# Mutating a minibinder against Salinisphaera shikimate kinase

Target, shikimate kinase from Salinisphaera: MDNATPQDLHRAFAQRIKSFRTARGMTLVDLSALTGIGKSTLSNLERGQGNPTIETIWQLAQVLDVGYGELVGHAAPQASVAAGVSVVFIDREDAERKIETFRMRFEAGGSRQANAHAAGVSEHVLVLRGTLTVATPADRARLHAGDAWTFAADQPHRYEAGNAEAAALVSVVYPGVRPT

Starting minibinder: MEKPKTPEEVEEAIDEIIEEYEKERGSGESSKLRVVRKIMRLLARYAPGNPTFMRLLRRFIVKYLKDF

Structure prediction before any mutation:
């Protein structure tokens, strides 16, 4: 199976974007307006072209009301999300809640400002090494290795490493299954 | 009802994770991913407010996941 290519992964991603968009009755113009992503960029992504950033993928997931992992699958590579900060998608679990887990790594002094996730989304942070400060407009915490913190991630939030490198597991926890 | 765990059951679950990890240490990254999944499942169930879980988890992290 060593013959699978990045193009195969891009096609699957493109198909998922288009499928989720059309299922919601959105045009490319609608999706562009809601995400702030250029229409031509979205058109290229739906044709399996382009190289979206992790922020672009999060914006799409938020507007399409799906999880990050639902768009990318398990094949997503490590991505730089800011100077000195990288993120890897680890896994997605669909039990009583959708939970997506990431590994974040920070160089000394690295920081990431993140946009609010969808309403009701929370994040669980578990620090593996170093020190991280995590802040929202409502609250903040300074976390050391072995510390964990849960915060409402449906508001802007920031991660900041201290004077040494740091790493954390971060789970994005979506609200429970909708009643029918 | 299988949702709540007593402190003893939490300790047993963590011990099982440690034991499984030790048994499969030669598997490398794949072994760590399985352990990470189990840890995050337990964290989601107990949240950081369970002192027994957090104490044991901290010890495990320092020993086994510091480089992850």
């Amino acid at each position: 199976m060593d013959n699978a290519t990045p193009q195969d992964l891009h096609r699957a991603f493109a198909q998922r974007i288009k499928s989720f968009r059309t299922a919601r009755g959105m045009t490319l113009v609608d999706l562009s307006a809601l995400t702030g992503i250029g229409k031509s960029t979205l058109s290229n992504l739906e044709r399996g072209q382009g190289n979206p950033t992790i922020e672009t993928i999060w914006q799409l997931a938020q507007v399409l009301d799906v999880g990050y992992g639902e768009l990318v699958g398990h094949a997503a590579p490590q991505a730089s999300v800011a100077a000195g900060v990288s993120v890897v998608f680890i896994d997605r679990e669909d039990a009583e809640r959708k939970i997506e887990t990431f590994r974040m790594r920070f160089e000394a002094g690295g920081s990431r400002q993140a946009n609010a996730h969808a309403a009701g989304v929370s994040e669980h942070v578990l620090v593996l090494r170093g020190t991280l400060t995590v802040a929202t407009p409502a609250d903040r915490a300074r976390l050391h290795a072995g510390d964990a913190w849960t915060f409402a991630a449906d508001q802007p939030h920031r991660y900041e490493a201290g004077n040494a490198e740091a790493a954390a597991l971060v789970s994005v926890v979506y609200p429970g299954v909708r009643p029918t | 009802m299988e949702k709540p765990k007593t402190p003893e059951e939490v300790e047993e679950a963590i011990d099982e994770i440690i034991e499984e990890y030790e048994k499969e240490r030669g598997s490398g990254e794949s072994s760590k991913l399985r352990v990470v999944r189990k840890i995050m499942r337990l964290l989601a169930r107990y949240a950081p407010g369970n002192p027994t879980f957090m104490r044991l988890l901290r010890r495990f992290i320092v020993k086994y996941l510091k480089d992850f």

Nothing was measured at the bench; all structures and effects on binding are computed predictions.

## Mutant 1: I39L+P48K

The short version for I39L+P48K was weaker predicted binding. In the starting design, binder I39 on helix 2 only grazed target L126, while P48, in the following loop, rested against target A148. The mutant could not be placed reliably on the target. Trading a compact, rigid proline for a flexible, charged lysine may have unsettled the loop, but the pair did not separate that effect from I39L. The starting design remained the running best.

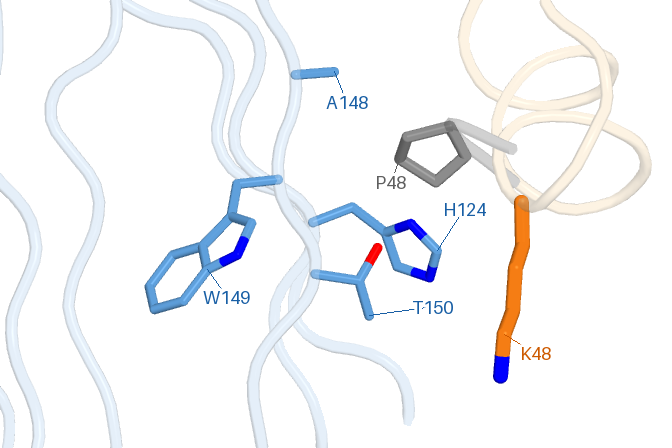
P48K laid onto the earlier design's pose near target H124, A148, W149 and T150, with the old side chain gray, the new one orange and target residues blue. These views use one predicted model apiece and draw its polar contacts as dashes; some don't hold up in repeat predictions, and the text doesn't count them.

## Mutant 2: L43F+L65K

One would expect L43F+L65K to bind more weakly than the running best, and it was dropped. Binder L43 on helix 2 had sat against target A148, and loop residue L65 had brushed target L128. No dependable binding arrangement emerged for the mutant. Phenylalanine may have been too bulky for its site, or lysine may have brought an unwelcome charge beside the target leucine.

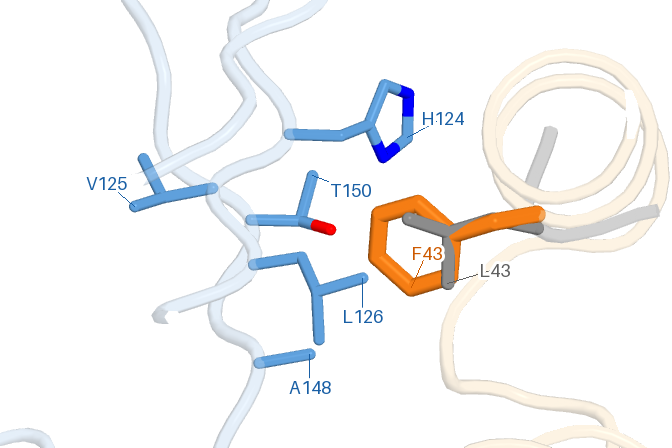
L43F beside target H124, L126, A148 and T150.

## Mutant 3: R37K

R37K left the binder's predicted hold about as it was and was not adopted. Binder R37 on helix 2 lay against target D91 and formed a salt bridge with it, and lysine did the same. A long, positively charged side chain seemed sufficient here.

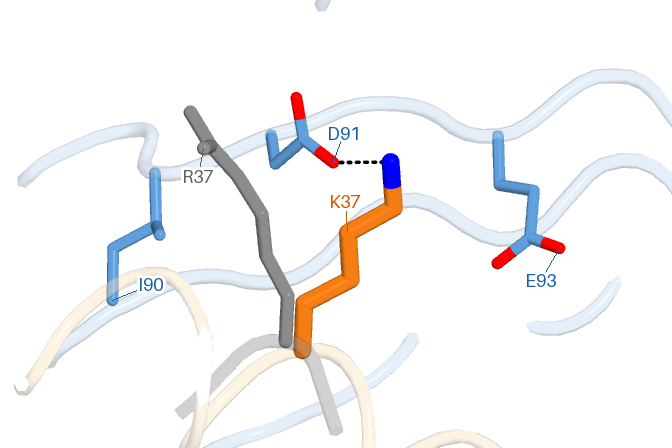
R37K beside target I90, D91 and E93.

## Mutant 4: R58E

With R58E in place, the binder was predicted to bind worse, so the arginine stayed. From helix 3, binder R58 had leaned on target G146 and paired with target D147. The mutant had no trustworthy placement. The likeliest reading is electrostatic: glutamate removed the salt bridge and would have set one carboxylate against another.

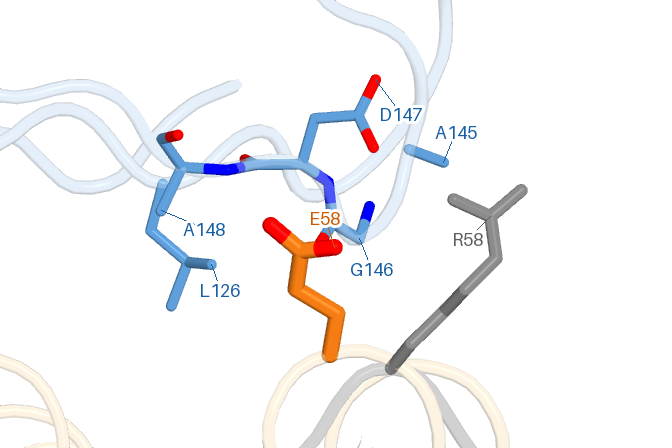
R58E laid onto the earlier design's pose near target G146, D147 and A148.

## Mutant 5: E29D+M40R

In the E29D+M40R mutant, the modelled hold was weaker, and neither mutation was kept. On binder helix 2, E29 had only just reached target R103, whereas M40 had nestled against target L126 and L169. The new complex was too uncertain to interpret. I suspect the cost of burying arginine's charge between leucines, although the shorter aspartate may also have contributed.

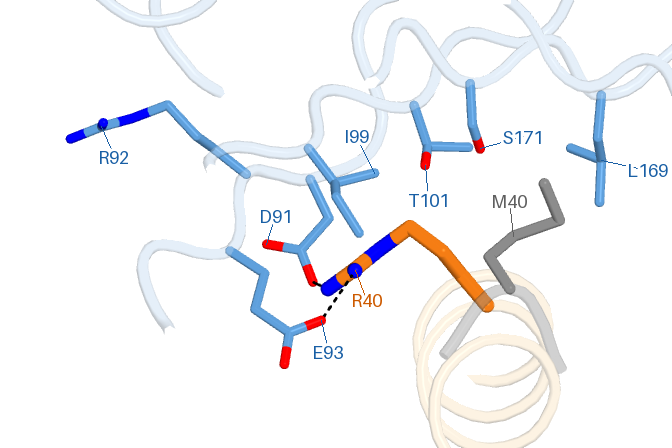
M40R among target D91, E93, I99, T101 and L169.

## Mutant 6: L33R+P48T

L33R+P48T left the predicted interaction essentially undisturbed, and the running best stood. Binder R33 on helix 2 kept the leucine's contact with target I90, presumably through its aliphatic stem, and added a hydrogen bond to the backbone of target F89. Binder T48 met target A148 as proline had. Proline was therefore apparently dispensable, and the extra hydrogen bond came with no net gain for the pair.

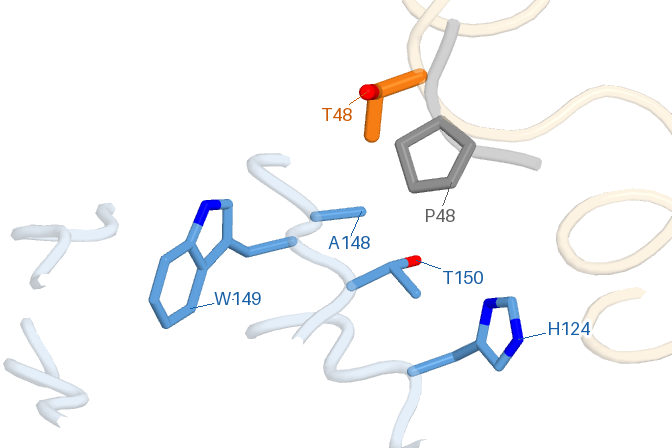
P48T beside target H124, A148, W149 and T150.

## Mutant 7: L43Y+F68H

For L43Y+F68H, the prediction in brief was worse binding, and the pair was discarded. The binder's terminal F68 had lain against target I90, R103, L128 and L169, with a backbone hydrogen bond to target R105. Histidine is smaller and more polar, probably a poor match for that largely greasy patch. Tyrosine, meanwhile, put another large ring where binder L43 had met target A148. The mutant's position was unresolved, and either change could have been responsible.

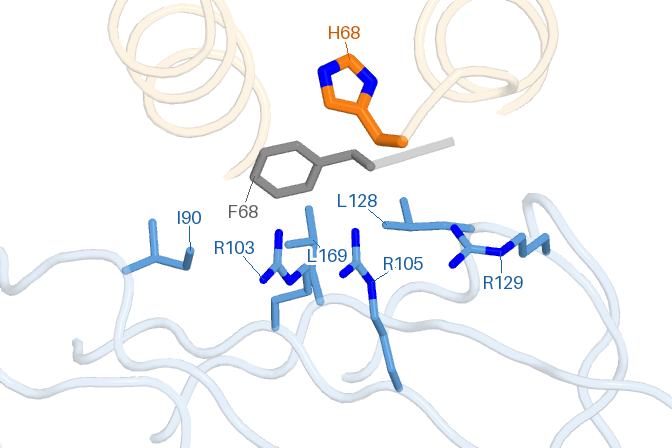
F68H laid onto the earlier design's pose among target I90, R103, R105, L128 and L169.

## Mutant 8: V10A+R34K

V10A+R34K was expected to bind more tightly than the running best, and it took over that role. Neither binder position 10 on helix 1 nor 34 on helix 2 touched the target consistently, before or after. Elsewhere, binder M54 lost its contact with target A148. The contacts did not explain the gain, and neither mutation could be credited alone.

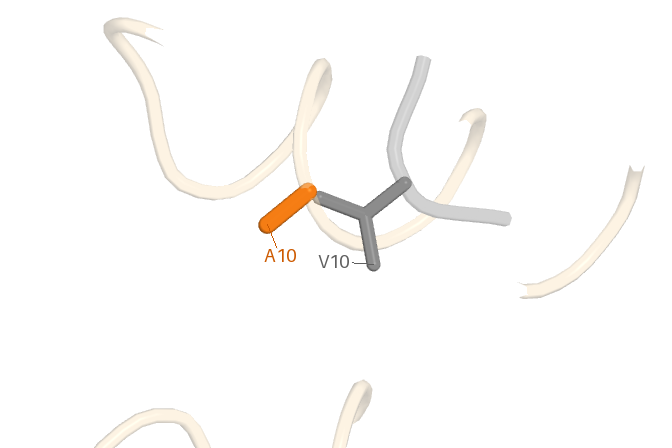
V10A, with no target residue close enough to be drawn.

## Mutant 9: V36L+R41E

V36L+R41E left the computed hold far looser than that of the running best and was rejected. On helix 2, binder V36 had fitted against target L169, while R41 had lain along target E93 in a salt bridge. The mutant found no convincing seat on the target. Glutamate facing glutamate was an obvious potential repulsion, but the larger leucine could also have crowded the helix away from the target's strands.

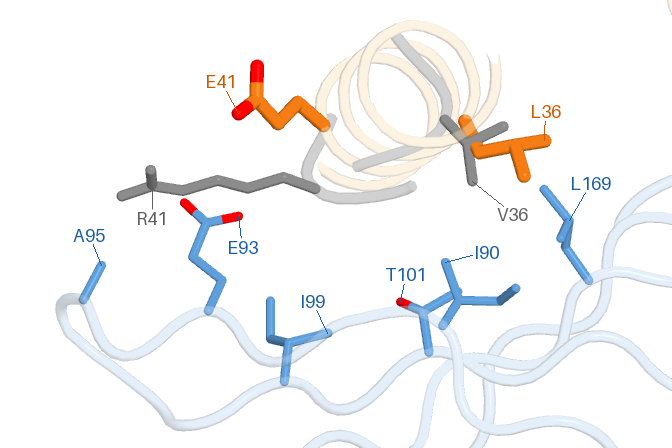
V36L+R41E near target I90, E93, I99, T101 and L169.

## Mutant 10: I39E+F68L

With I39E+F68L in place, predicted binding was far worse, and both mutations were dropped. Binder I39 had no persistent target contact in the running best, while F68 still occupied the patch formed by target I90, R103, L128 and L169. No reliable complex was obtained. Leucine, though hydrophobic, may have filled that patch less well than a broad phenyl ring. Glutamate at 39 might equally have disrupted the binder's own packing.

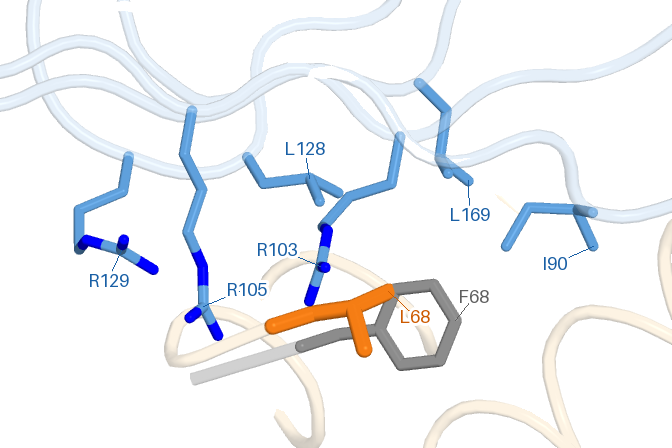
F68L among target I90, R103, R105, L128 and L169.

## Mutant 11: A44V

In the A44V mutant, the predicted hold was stronger, making it the running best. Binder A44 on helix 2 had touched target H124; valine kept that contact and also reached target V173. Farther away, binder F68 gained a backbone hydrogen bond to target R129. This mutation came alone, so the gain belonged to it, plausibly because the added methyl groups filled hydrophobic space that alanine had left open.

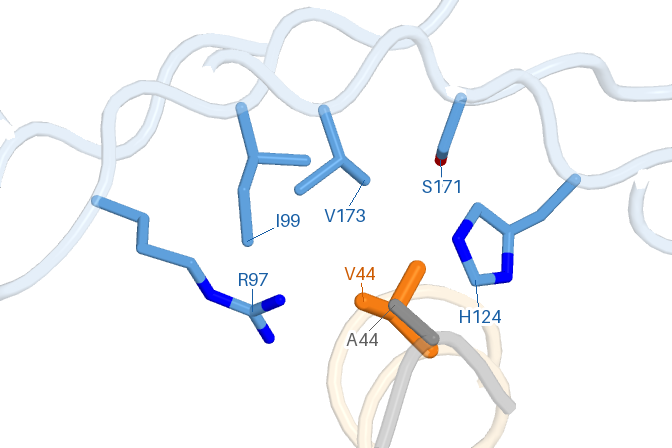
A44V near target I99, H124, S171 and V173.

## Mutant 12: L57I+D67E

Owing to L57I+D67E, the modelled interaction was undermined, and the pair was not retained. Binder I57 on helix 3 still met target L126, and loop residue E67 preserved the backbone hydrogen bond to target R105. Binder K3 even gained a salt bridge with target E96. These contacts offered no explanation for the loss, though a beta-branched isoleucine might have sat less comfortably in the helix.

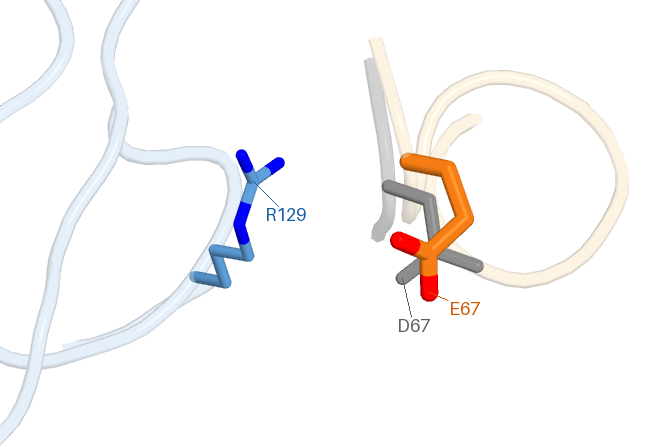
D67E beside target R129.

## Mutant 13: I14L+L33I

The short version for I14L+L33I was better predicted binding, and it became the running best. Binder position 14 on helix 1 made no lasting target contact with either side chain, and I33 lay against target I90 as leucine had. The bridge from binder K3 to target E96 appeared again, but it had also accompanied the predicted loss in mutant 12. Subtle repacking by either isomer swap was possible; the contacts did not settle it.

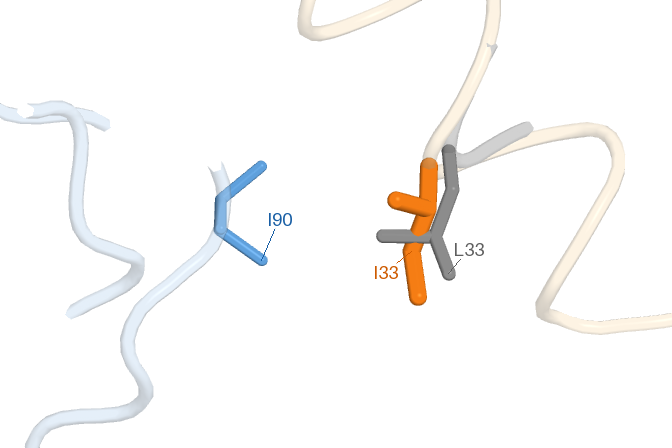
L33I beside target I90.

## Mutant 14: R37K+I39L

One would expect R37K+I39L to bind about as tightly as the running best, which stayed in place. Binder K37 touched target I90 and D91 but lacked arginine's hydrogen bond to the I90 backbone and its salt bridge with D91. Binder L39 made fuller contact with target L126. Elsewhere, binder I33 parted from target I90, binder P48 from target A148, and binder R58 lost a hydrogen bond to the target G146 backbone. Tolerance of I39L here pointed toward P48K as the trouble in mutant 1, although the background differed.

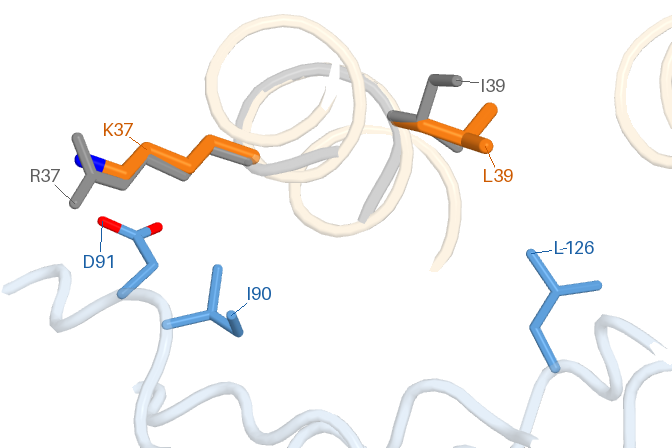
R37K+I39L near target I90, D91 and L126.

## Mutant 15: R37K

R37K alone left the computed hold much as it was and was not carried forward. The binder's lysine again rested against target I90 and D91 without arginine's hydrogen bond or salt bridge. Those bonds apparently added little in this background, so there was no need to suppose that I39L had compensated for them in mutant 14.

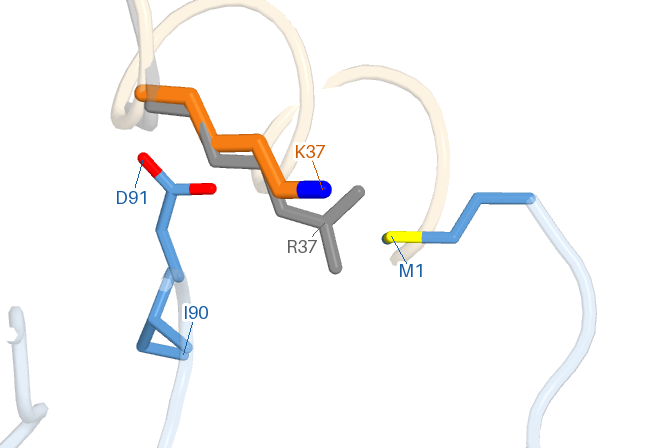
R37K near target M1, I90 and D91.

## Mutant 16: S30A+R37K

With S30A+R37K in place, the binder was predicted to bind about the same, and the running best was unchanged. Neither serine nor alanine at binder position 30 on helix 2 engaged the target steadily. Binder K37 behaved as in mutant 15, and binder P48 lost contact with target A148. As in mutant 14, that loop contact seemed expendable.

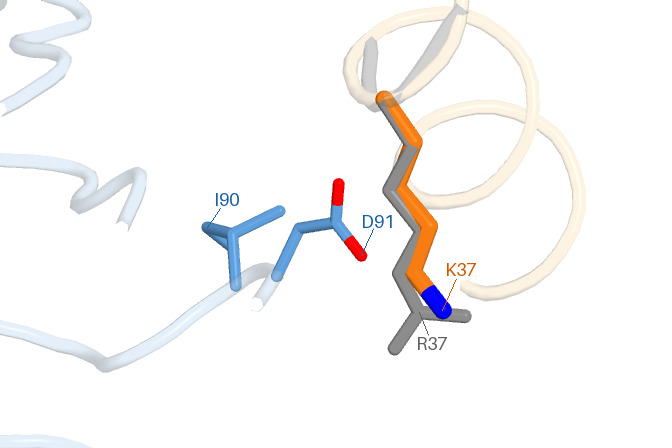
R37K beside target I90 and D91.

## Mutant 17: K23R+R45T

In the K23R+R45T mutant, the predicted hold was essentially unchanged, and neither mutation was taken up. Binder position 23 on helix 1 had no stable target contact either way. On helix 2, binder R45 had formed a salt bridge with target E93, whereas threonine merely skimmed target R97. The bridge from binder K3 to target E96 also disappeared. Such ion pairs may have been worth little because water competes well for charged groups.

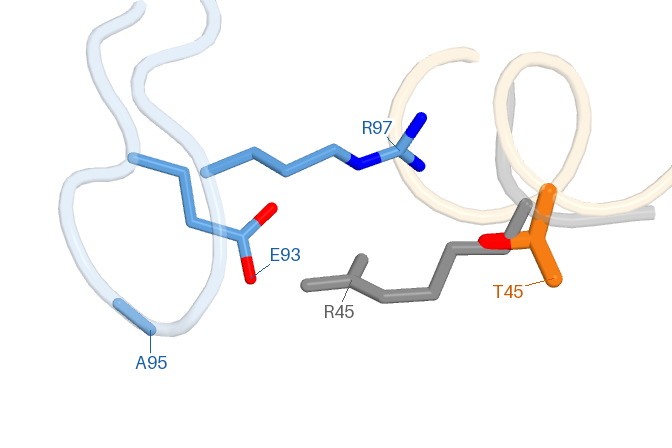
R45T near target E93, A95 and R97.

## The final design

The best design overall was mutant 13: MEKPKTPEEAEEALDEIIEEYEKERGSGESSKIKVVRKIMRLLVRYAPGNPTFMRLLRRFIVKYLKDF

It carried V10A+I14L+L33I+R34K+A44V and was predicted to bind far better than the start, with a confidently modelled interface.

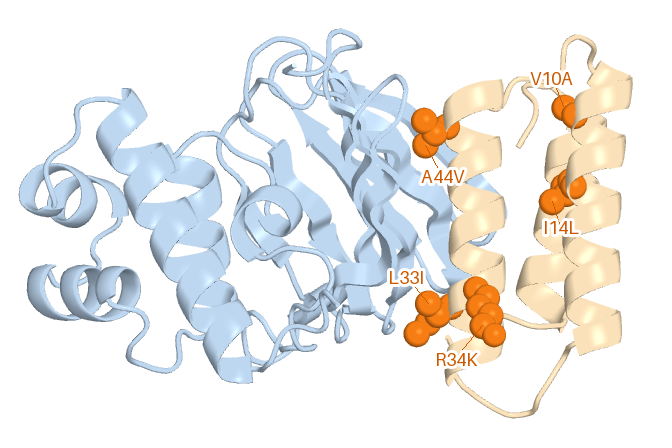
The whole final complex, with the target pale blue, the binder pale orange and side chains that differ from the start as orange spheres.

## What this target wants from a binder

The predictions favored closely fitted hydrophobic side chains against the target's strands. Binder V36, M40, L43, L57, I61 and L65 covered the surface around target L126, L128, A148 and L169, while binder F68 lay against target R103, L128 and L169. The clearest single gain was valine over alanine at binder position 44, which in the final design met target I99, H124 and V173.

Around that core, they favored positive charge facing the target's acids, most clearly binder R58 at target D147 and probably binder R41 near target D91 and E93. The binder's tail added backbone hydrogen bonds to target R105 and R129. Other binder positions were more forgiving: 37 accepted lysine and, within paired mutations, 33 accepted isoleucine or arginine, and 45 and 48 accepted threonine.

The predictions argued directly against glutamate at binder position 58. On the less certain evidence of pairs, they also discouraged glutamate at 39 or 41, positive charge at 40, 48 or 65, extra bulk at 36 or 43, and histidine or leucine in place of F68. Even conservative pairs moved predicted binding in both directions without a clear cause in the contacts, so the binder's own packing may deserve attention too.